# Design review of a minibinder against aspartyl-tRNA amidotransferase

The target was an aspartyl-tRNA amidotransferase from Eubacteriales, or possibly one domain of it. Its binding site was mostly helical, with hydrophobic patches bordered by charged side chains.

Target sequence: MSLKEKFLSDMKEAMKEKNVLRKNTIQLVRAAVLQKEKDTLQEVSDEQILDILVQEVKKRKDALIDFKKAERQDLIEETEAELAVLSTYMPQQFSEEDLLKIIQKIIGEVGATSMKDMGKVMTLLTPQVKGRADSSQVSRIVKECLTKQ

Starting binder, 92 residues: SDEDEEEDEEEDREWLLRQIEYIFVRAQVKALELLRGASPEQRERVLLALKRVQEKAKEIVRRGGGLDNQPAYIEFAERLAREEMVRQVAAV

Backbone model:
């Protein structure tokens, strides 16, 4: 079953359960998928849907920063519930601890010692973490590892 | 049934009104960050302007606007909030 088919099935289930937040969260993702198909005139793949999910998660994590500054606990709770719905469609993400272990292993394997080696590290790292880690987080941790010495 | 459809429309309206609130709370936070050096009166004026735009967007939804394409209405409301925030902050 494709992610696109799973979204439709899960949205129907949420409607039957009267779970408005889950239904509408899934509907927003489906709308983004449909918009992508209109823009490209092609059916989207599960990999492209994963990219859409990553962006939807990022939008909500950024919104949480603002809602915390505004001390809006009601909006925080609703946004965290939306994130929980989205997380059910994501592949298991690497924890920061696990990501650090993977990065250190690759650094050791290539003998990387400085930022001059950044490209070499990223070339080997990217296929191993693609879709399971935030690219900004990956780059930051690599830079930290390469500059601590 | 007609009753089921009215309940679904009301749920969608309430959800869309909530999305507008999310959008404008975020715009208010951004405006206050940009206006740290401004007077309390200048900050209040900007927040009131954002609230006026927010209420216009909500009123359209209360009258049934946006329900036929909620994602598009959300994008429209995001643009309204950003444009009003930028205009008001620049005028300070």
């Amino acid at each position: 079953m494709s992610l696109k088919e799973k979204f439709l099935s899960d949205m129907k289930e949420a409607m039957k359960e009267k779970n408005v937040l889950r239904k509408n969260t899934i509907q927003l993702v489906r709308a983004a998928v449909l918009q992508k198909e209109k823009d490209t005139l092609q059916e989207v793949s599960d990999e492209q849907i994963l990219d859409i999910l990553v962006q939807e998660v990022k939008k909500r994590k950024d919104a949480l920063i603002d809602f915390k500054k505004a001390e809006r606990q009601d909006l925080i709770e609703e946004t965290e519930a939306e994130l929980a719905v989205l997380s059910t469609y994501m592949p298991q993400q690497f924890s920061e601890e696990d990501l650090l272990k993977i990065i250190q292993k690759i650094i050791g394997e290539v003998g990387a010692t400085s930022m001059k080696d950044m490209g070499k590290v990223m070339t080997l790292l990217t296929p191993q973490v693609k879709g399971r880690a935030d690219s900004s987080q990956v780059s930051r941790i690599v830079k930290e590892c390469l500059t601590k010495q | 049934s007609d009753e089921d459809e009215e309940e679904d429309e009301e749920e969608d309206r309430e959800w869309l009104l909530r999305q507008i609130e999310y959008i404008f709370v975020r715009a208010q936070v951004k405006a206050l960050e940009l206006l740290r050096g401004a007077s309390p009166e200048q900050r209040e004026r900007v927040l009131l302007a954002l609230k006026r735009v927010q209420e216009k967007a909500k009123e359209i939804v209360r009258r049934g606007g946006g329900l036929d394409n909620q994602p598009a209405y959300i994008e429209f409301a995001e643009r309204l909030a950003r444009e009003e925030m930028v205009r008001q902050v620049a005028a300070v």

The binder's first helix ran from target V20 and N24 to target F67 and L75, while its third helix touched target A31. All structures and outcomes were computed, and none was confirmed by experiment. Each variant was made by editing the best design so far; residues below are the binder's unless identified as the target's.

## 1. R26N and K30Q

R26 lay against target A63, D66 and F67 and formed a salt bridge with that aspartate; K30 had no stable contact. Put simply, the edits made the binder stick far less tightly in the prediction. No reliable pose emerged, leaving the cause unresolved, and both were dropped.

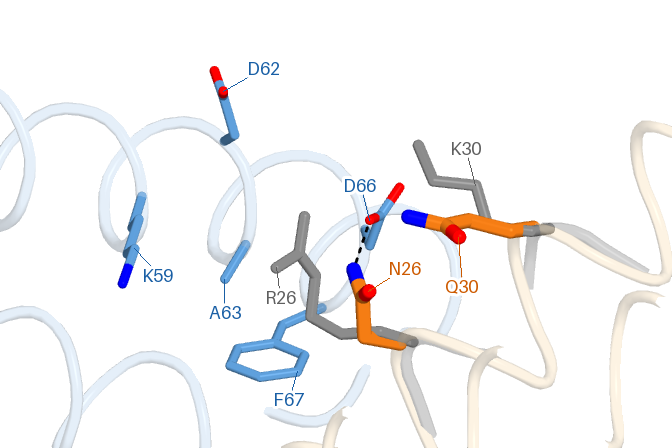
R26N and K30Q near target A63, D66 and F67, with old side chains gray, new ones orange and target residues blue. In every panel, a dashed line is a polar contact in that particular model; a bond that most other predictions lack is treated as absent in the text.

## 2. Q19K and Q70Y

Q19 only grazed target E82, as Q70 did target Q27. The edits were expected to raise affinity, and both were kept. K19 formed a salt bridge with target E82, while Y70 rested on target N24, Q27 and L28 and hydrogen-bonded to the asparagine. Either could have helped, as could new salt bridges from D4 and D8 to target K18.

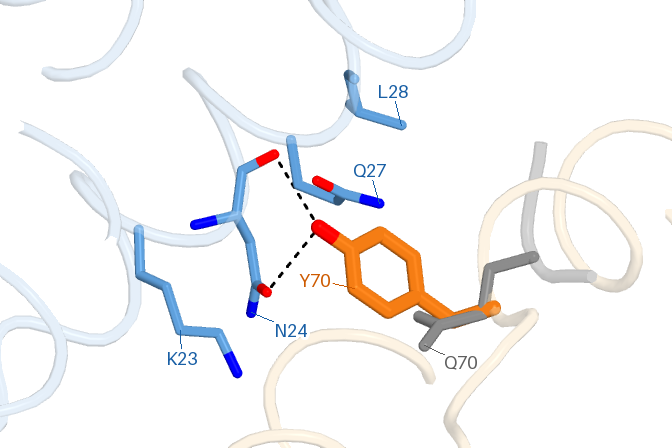
Q70Y beside target N24, Q27 and L28.

## 3. V25W and R26K

V25 sat among target F67, R72 and L75; R26 touched target A63 and F67 and paired with target D66. The variant greatly underperformed the best design so far in the prediction and was discarded. It could not be placed confidently. Tryptophan may have been too bulky, although neither edit was isolated.

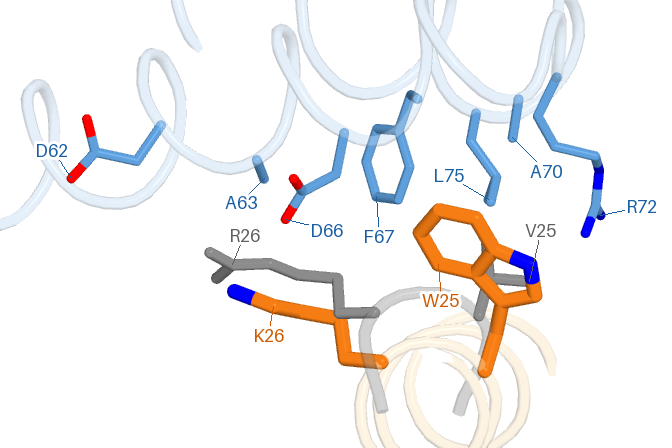
V25W and R26K near target D66, F67, R72 and L75.

## 4. E11Q and D12N

E11 rested on target V20, while D12 paired with target K23 and hydrogen-bonded to target N24. The variant was predicted to associate more readily and became the best design so far. Q11 retained its contact, and N12 hydrogen-bonded to target K23 and N24. Removing two charges from a very acidic stretch may have helped; the contacts alone did not explain the gain.

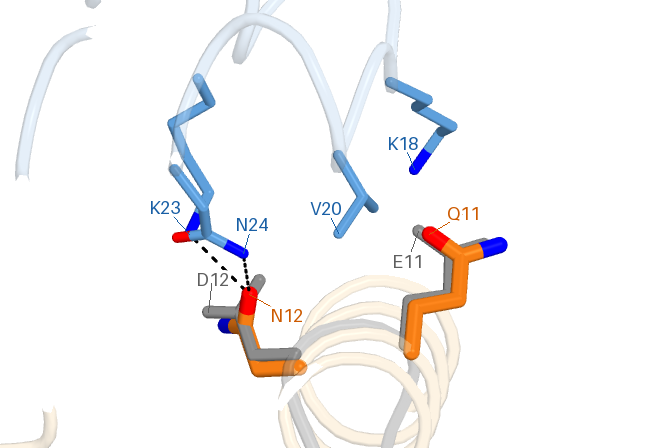
E11Q and D12N beside target V20, K23 and N24.

## 5. N12Y and K19L

N12 hydrogen-bonded to target K23 and N24, and K19 paired with target E82 near target R60. The edits left the modelled binder sticking far less tightly and were dropped. Neither new residue held a contact, and the binder shifted, suggesting that at least one of the polar links had helped position it.

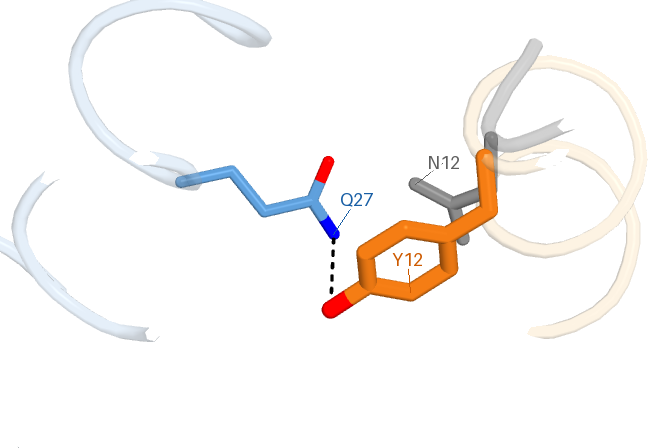
N12Y near target Q27, with the old binder laid onto the new pose.

## 6. V25P and R26K

V25 contacted target F67, R72 and L75, next to R26 on target A63, D66 and F67. These edits were expected to lower affinity sharply and were not kept. No dependable pose was found. Proline lacks the backbone hydrogen that a helix uses for bonding, so it plausibly distorted the main binding helix.

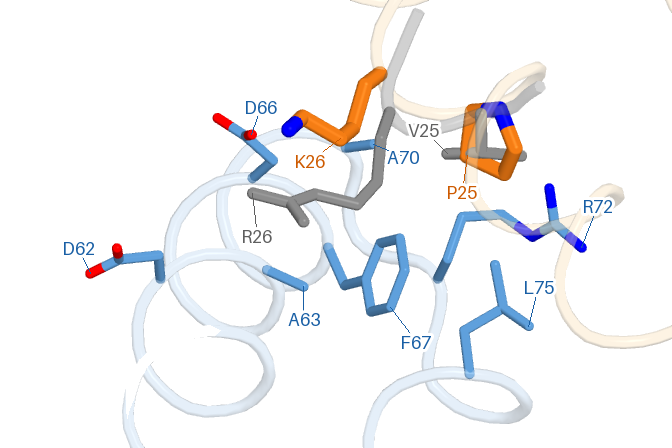
V25P and R26K near target D66, F67 and L75.

## 7. R18K and R26K

R18 formed salt bridges with target D74 and E78, and R26 with target D66. The binder bearing both lysines was predicted to perform about like the best design so far, which stayed in place. K18 still paired with target D74; K26 lost its salt bridge but remained against target A63 and F67. That bridge therefore looked dispensable, pointing to position 25 as the likelier problem in variants 3 and 6.

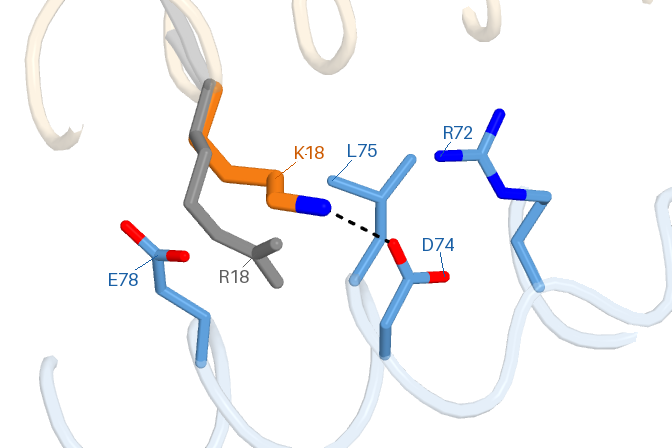
R18K beside target R72, D74, L75 and E78.

## 8. R26H and P71K

R26 met target A63, D66 and F67, while P71, in the third helix, lay on target L28 and A31. The variant was computed to associate far less readily and was set aside. H26 kept only a hydrogen bond to target D66, and K71 touched target A31 and A32. Lost hydrophobic contact at either position could have been responsible.

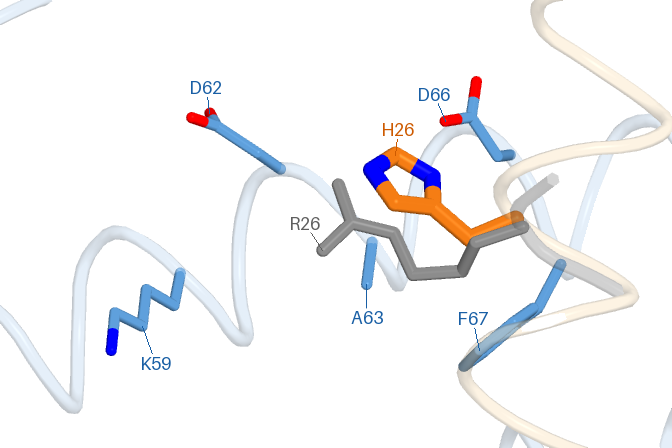
R26H near target A63, D66 and F67.

## 9. N12S and R26E

N12 linked target K23 and N24, and R26 paired with target D66 beside target F67. In short, predicted binding became much weaker, and neither edit was retained. S12 bonded only to target K23. E26 lost contact with target F67 and brought a negative charge close to target D66, making repulsion a likely contributor.

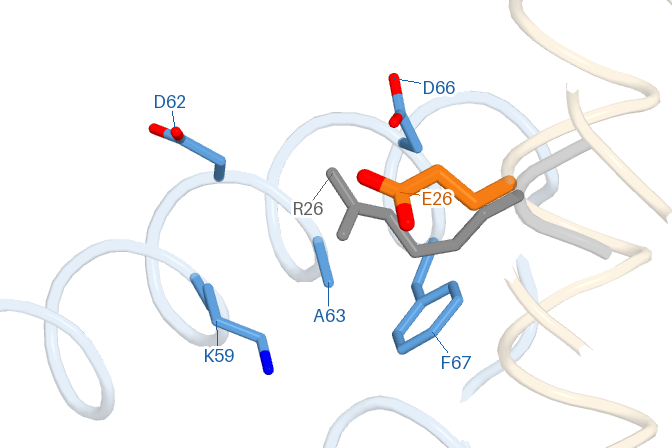
R26E near target D62, D66 and F67.

## 10. W15N and V29Y

W15 covered target V20, N24 and L28, and V29 touched target D66 and K69. The edits were expected to reduce affinity greatly and were discarded. The pose was uncertain, so losing the broad tryptophan ring and crowding at position 29 both remained possible causes.

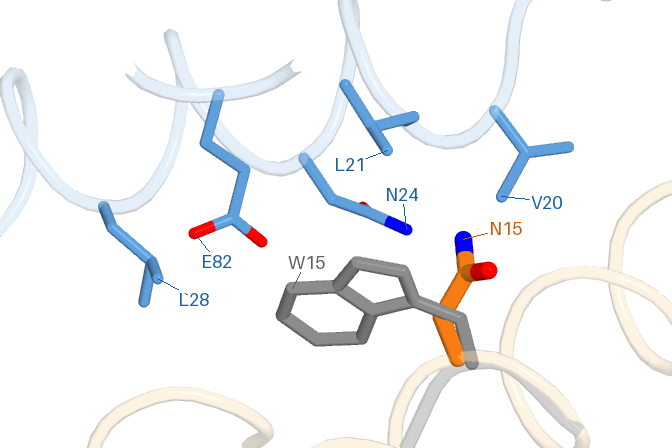
W15N near target V20, N24 and L28, with the variant laid onto the earlier design's pose.

## 11. R18L and V25A

R18 paired with target D74 and E78, while V25 nestled among target F67, R72 and L75. The variant underperformed the best design so far in the prediction and was dropped. L18 lay on target L75 and E78 without salt bridges, and A25 reached only target F67. Alanine may have underfilled the patch, though its effect was not separated from leucine's.

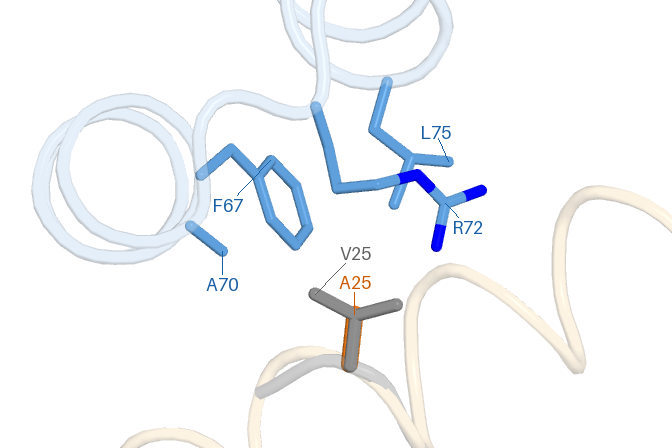
V25A beside target F67, R72 and L75.

## 12. E21K and V29A

E21 formed a salt bridge with target R72 near target D74; V29 rested on target D66 and K69. The variant was predicted to associate much less readily and was not kept. It had no reliable pose. Reversing the charge beside an arginine and shrinking a packing residue were both plausible costs.

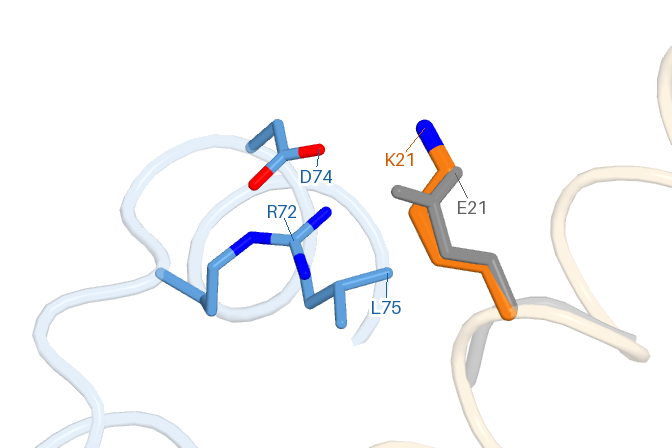
E21K near target R72, D74 and L75.

## 13. V25Q and P71W

V25 touched target F67, R72 and L75, and P71 touched target L28 and A31. Together the edits made the binder stick far less tightly in the model, so both were dropped. Q25 kept those neighbours and added a hydrogen bond to target R72, while W71 exchanged target L28 for target A32. Burying a polar amide or losing the leucine contact may have outweighed the additions.

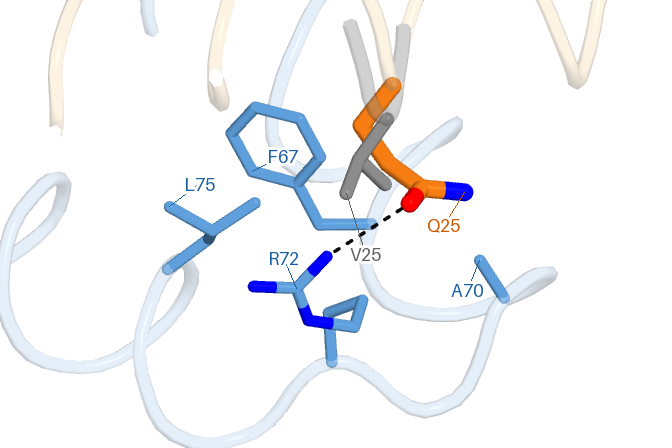
V25Q among target F67, A70, R72 and L75.

## 14. E21K and E33A

E21 paired with target R72, and E33 with target K69 near target D66. The edits were expected to lower affinity substantially and were discarded. K21 faced the like charge of target R72, A33 made no lasting contact, and the pose shifted. E21K had now appeared in two large losses, which suggested repulsion without proving it.

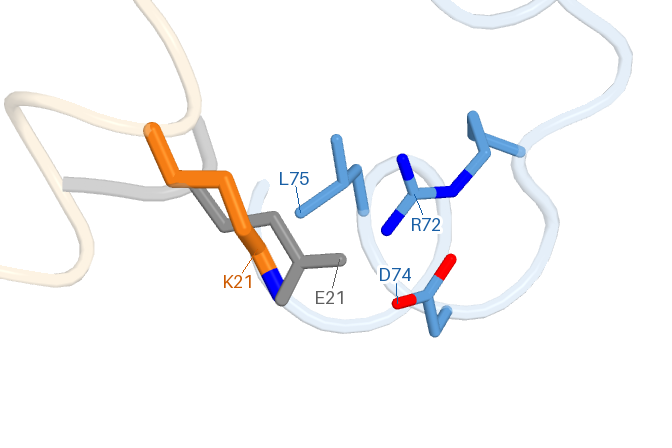
E21K beside target R72 and D74.

## 15. R18K and Y22L

R18 paired with target D74 and E78, and Y22 lay on target A63 and F67. The binder bearing these edits roughly matched the best design so far in the prediction and did not replace it. K18 retained the bridge to target D74, while L22 contacted target F67 and L75. Position 22 apparently did not require an aromatic ring.

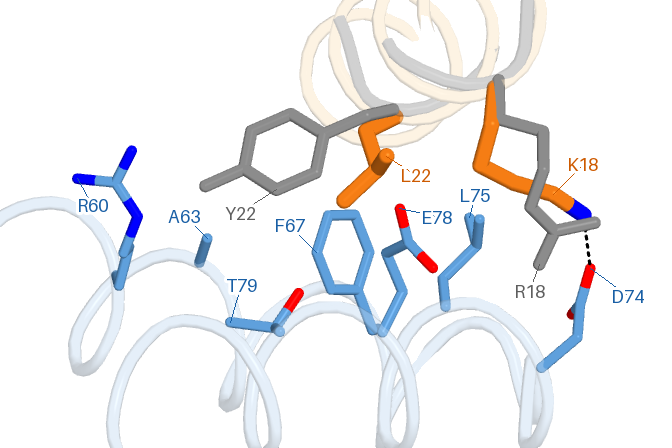
Y22L and R18K near target F67, D74, L75 and E78.

## 16. N12T and R26K

N12 bonded to target K23 and N24, and R26 met target A63, D66 and F67. The variant was predicted to associate about as readily as before and was not carried forward. T12 bonded only to target K23, and K26 stayed against target A63 and F67. Serine had made the same single bond, so R26E seemed the likelier liability in variant 9.

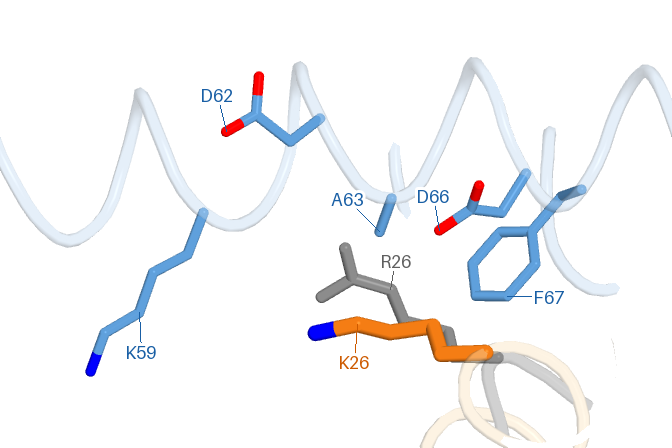
R26K beside target A63, D66 and F67.

## 17. Y22M and Y70K

Y22 rested on target A63 and F67; Y70 covered target N24, Q27 and L28, hydrogen-bonding to the asparagine. Put simply, the edits tightened predicted binding, and both were kept. M22 reached target F67, L75 and E78, while K70 touched target N24 close to the like charge of target K23. Flexible methionine may have fitted the hydrophobic patch better, but P71 also gained contact with target Q27, and neither edit could be credited alone.

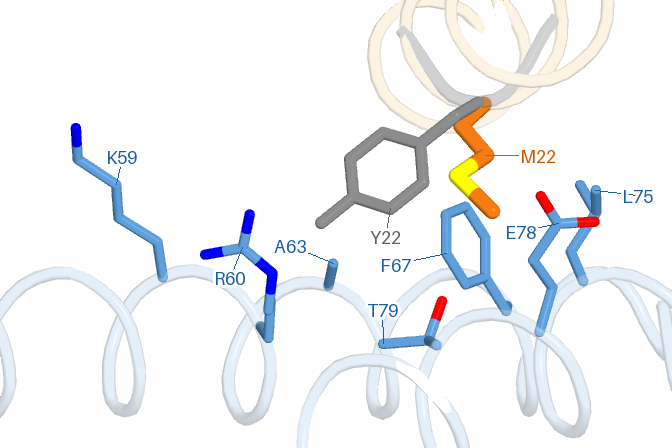
Y22M among target A63, F67, L75 and E78.

## 18. R18G and K70R

R18 now paired only with target E78, and K70 touched target N24. The edits were expected to leave affinity roughly intact and were not adopted. G18 had no stable contact, while R70 hydrogen-bonded to target N24 and Q27. Either the lost salt bridge mattered little or the new bonds compensated for it.

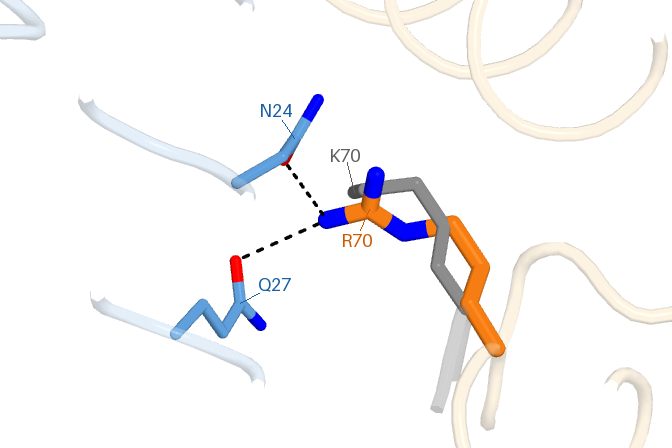
K70R beside target N24 and Q27.

## The final design

Variant 17 was best overall, carrying E11Q, D12N, Q19K, Y22M and Q70K relative to the start. Its predicted binding was far better than the starting binder's, and its interface was modelled with confidence.

Final sequence: SDEDEEEDEEQNREWLLRKIEMIFVRAQVKALELLRGASPEQRERVLLALKRVQEKAKEIVRRGGGLDNKPAYIEFAERLAREEMVRQVAAV

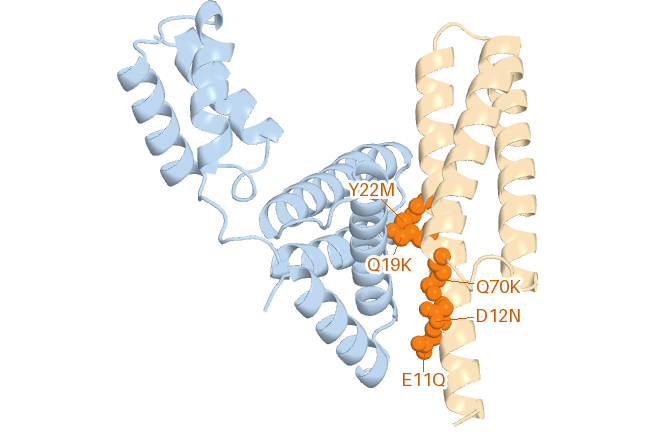
The final complex, with the target pale blue, the binder pale orange and side chains that differ from the start as orange spheres.

## What this target wants from a binder

The predictions favored a long helix spanning two hydrophobic patches, although paired edits made each position's preference an inference. At one patch, W15 covered target V20 and L28, with P71 and I74 also meeting that leucine. At the other, target F67 and L75 suited a compact valine at 25 and a hydrophobic residue at 22, methionine in the best design. Position 26 favored a long, positive side chain, arginine or lysine, lying across target A63 and F67 near target D66.

Around these patches, the predictions favored neutral polar residues at 11 and 12, and complementary charges: K19 for target E82, E21 for target R72, and E33 for target K69, with V29 packed alongside. Positions 18 and 70 appeared more permissive.

The predictions argued against proline, bulky, polar or undersized residues at 25, shorter or acidic residues at 26, and a positive charge at 21. Replacements of W15, K19, V29, E33 or P71, and tyrosine at 12, occurred only in variants with large predicted losses and also warranted caution.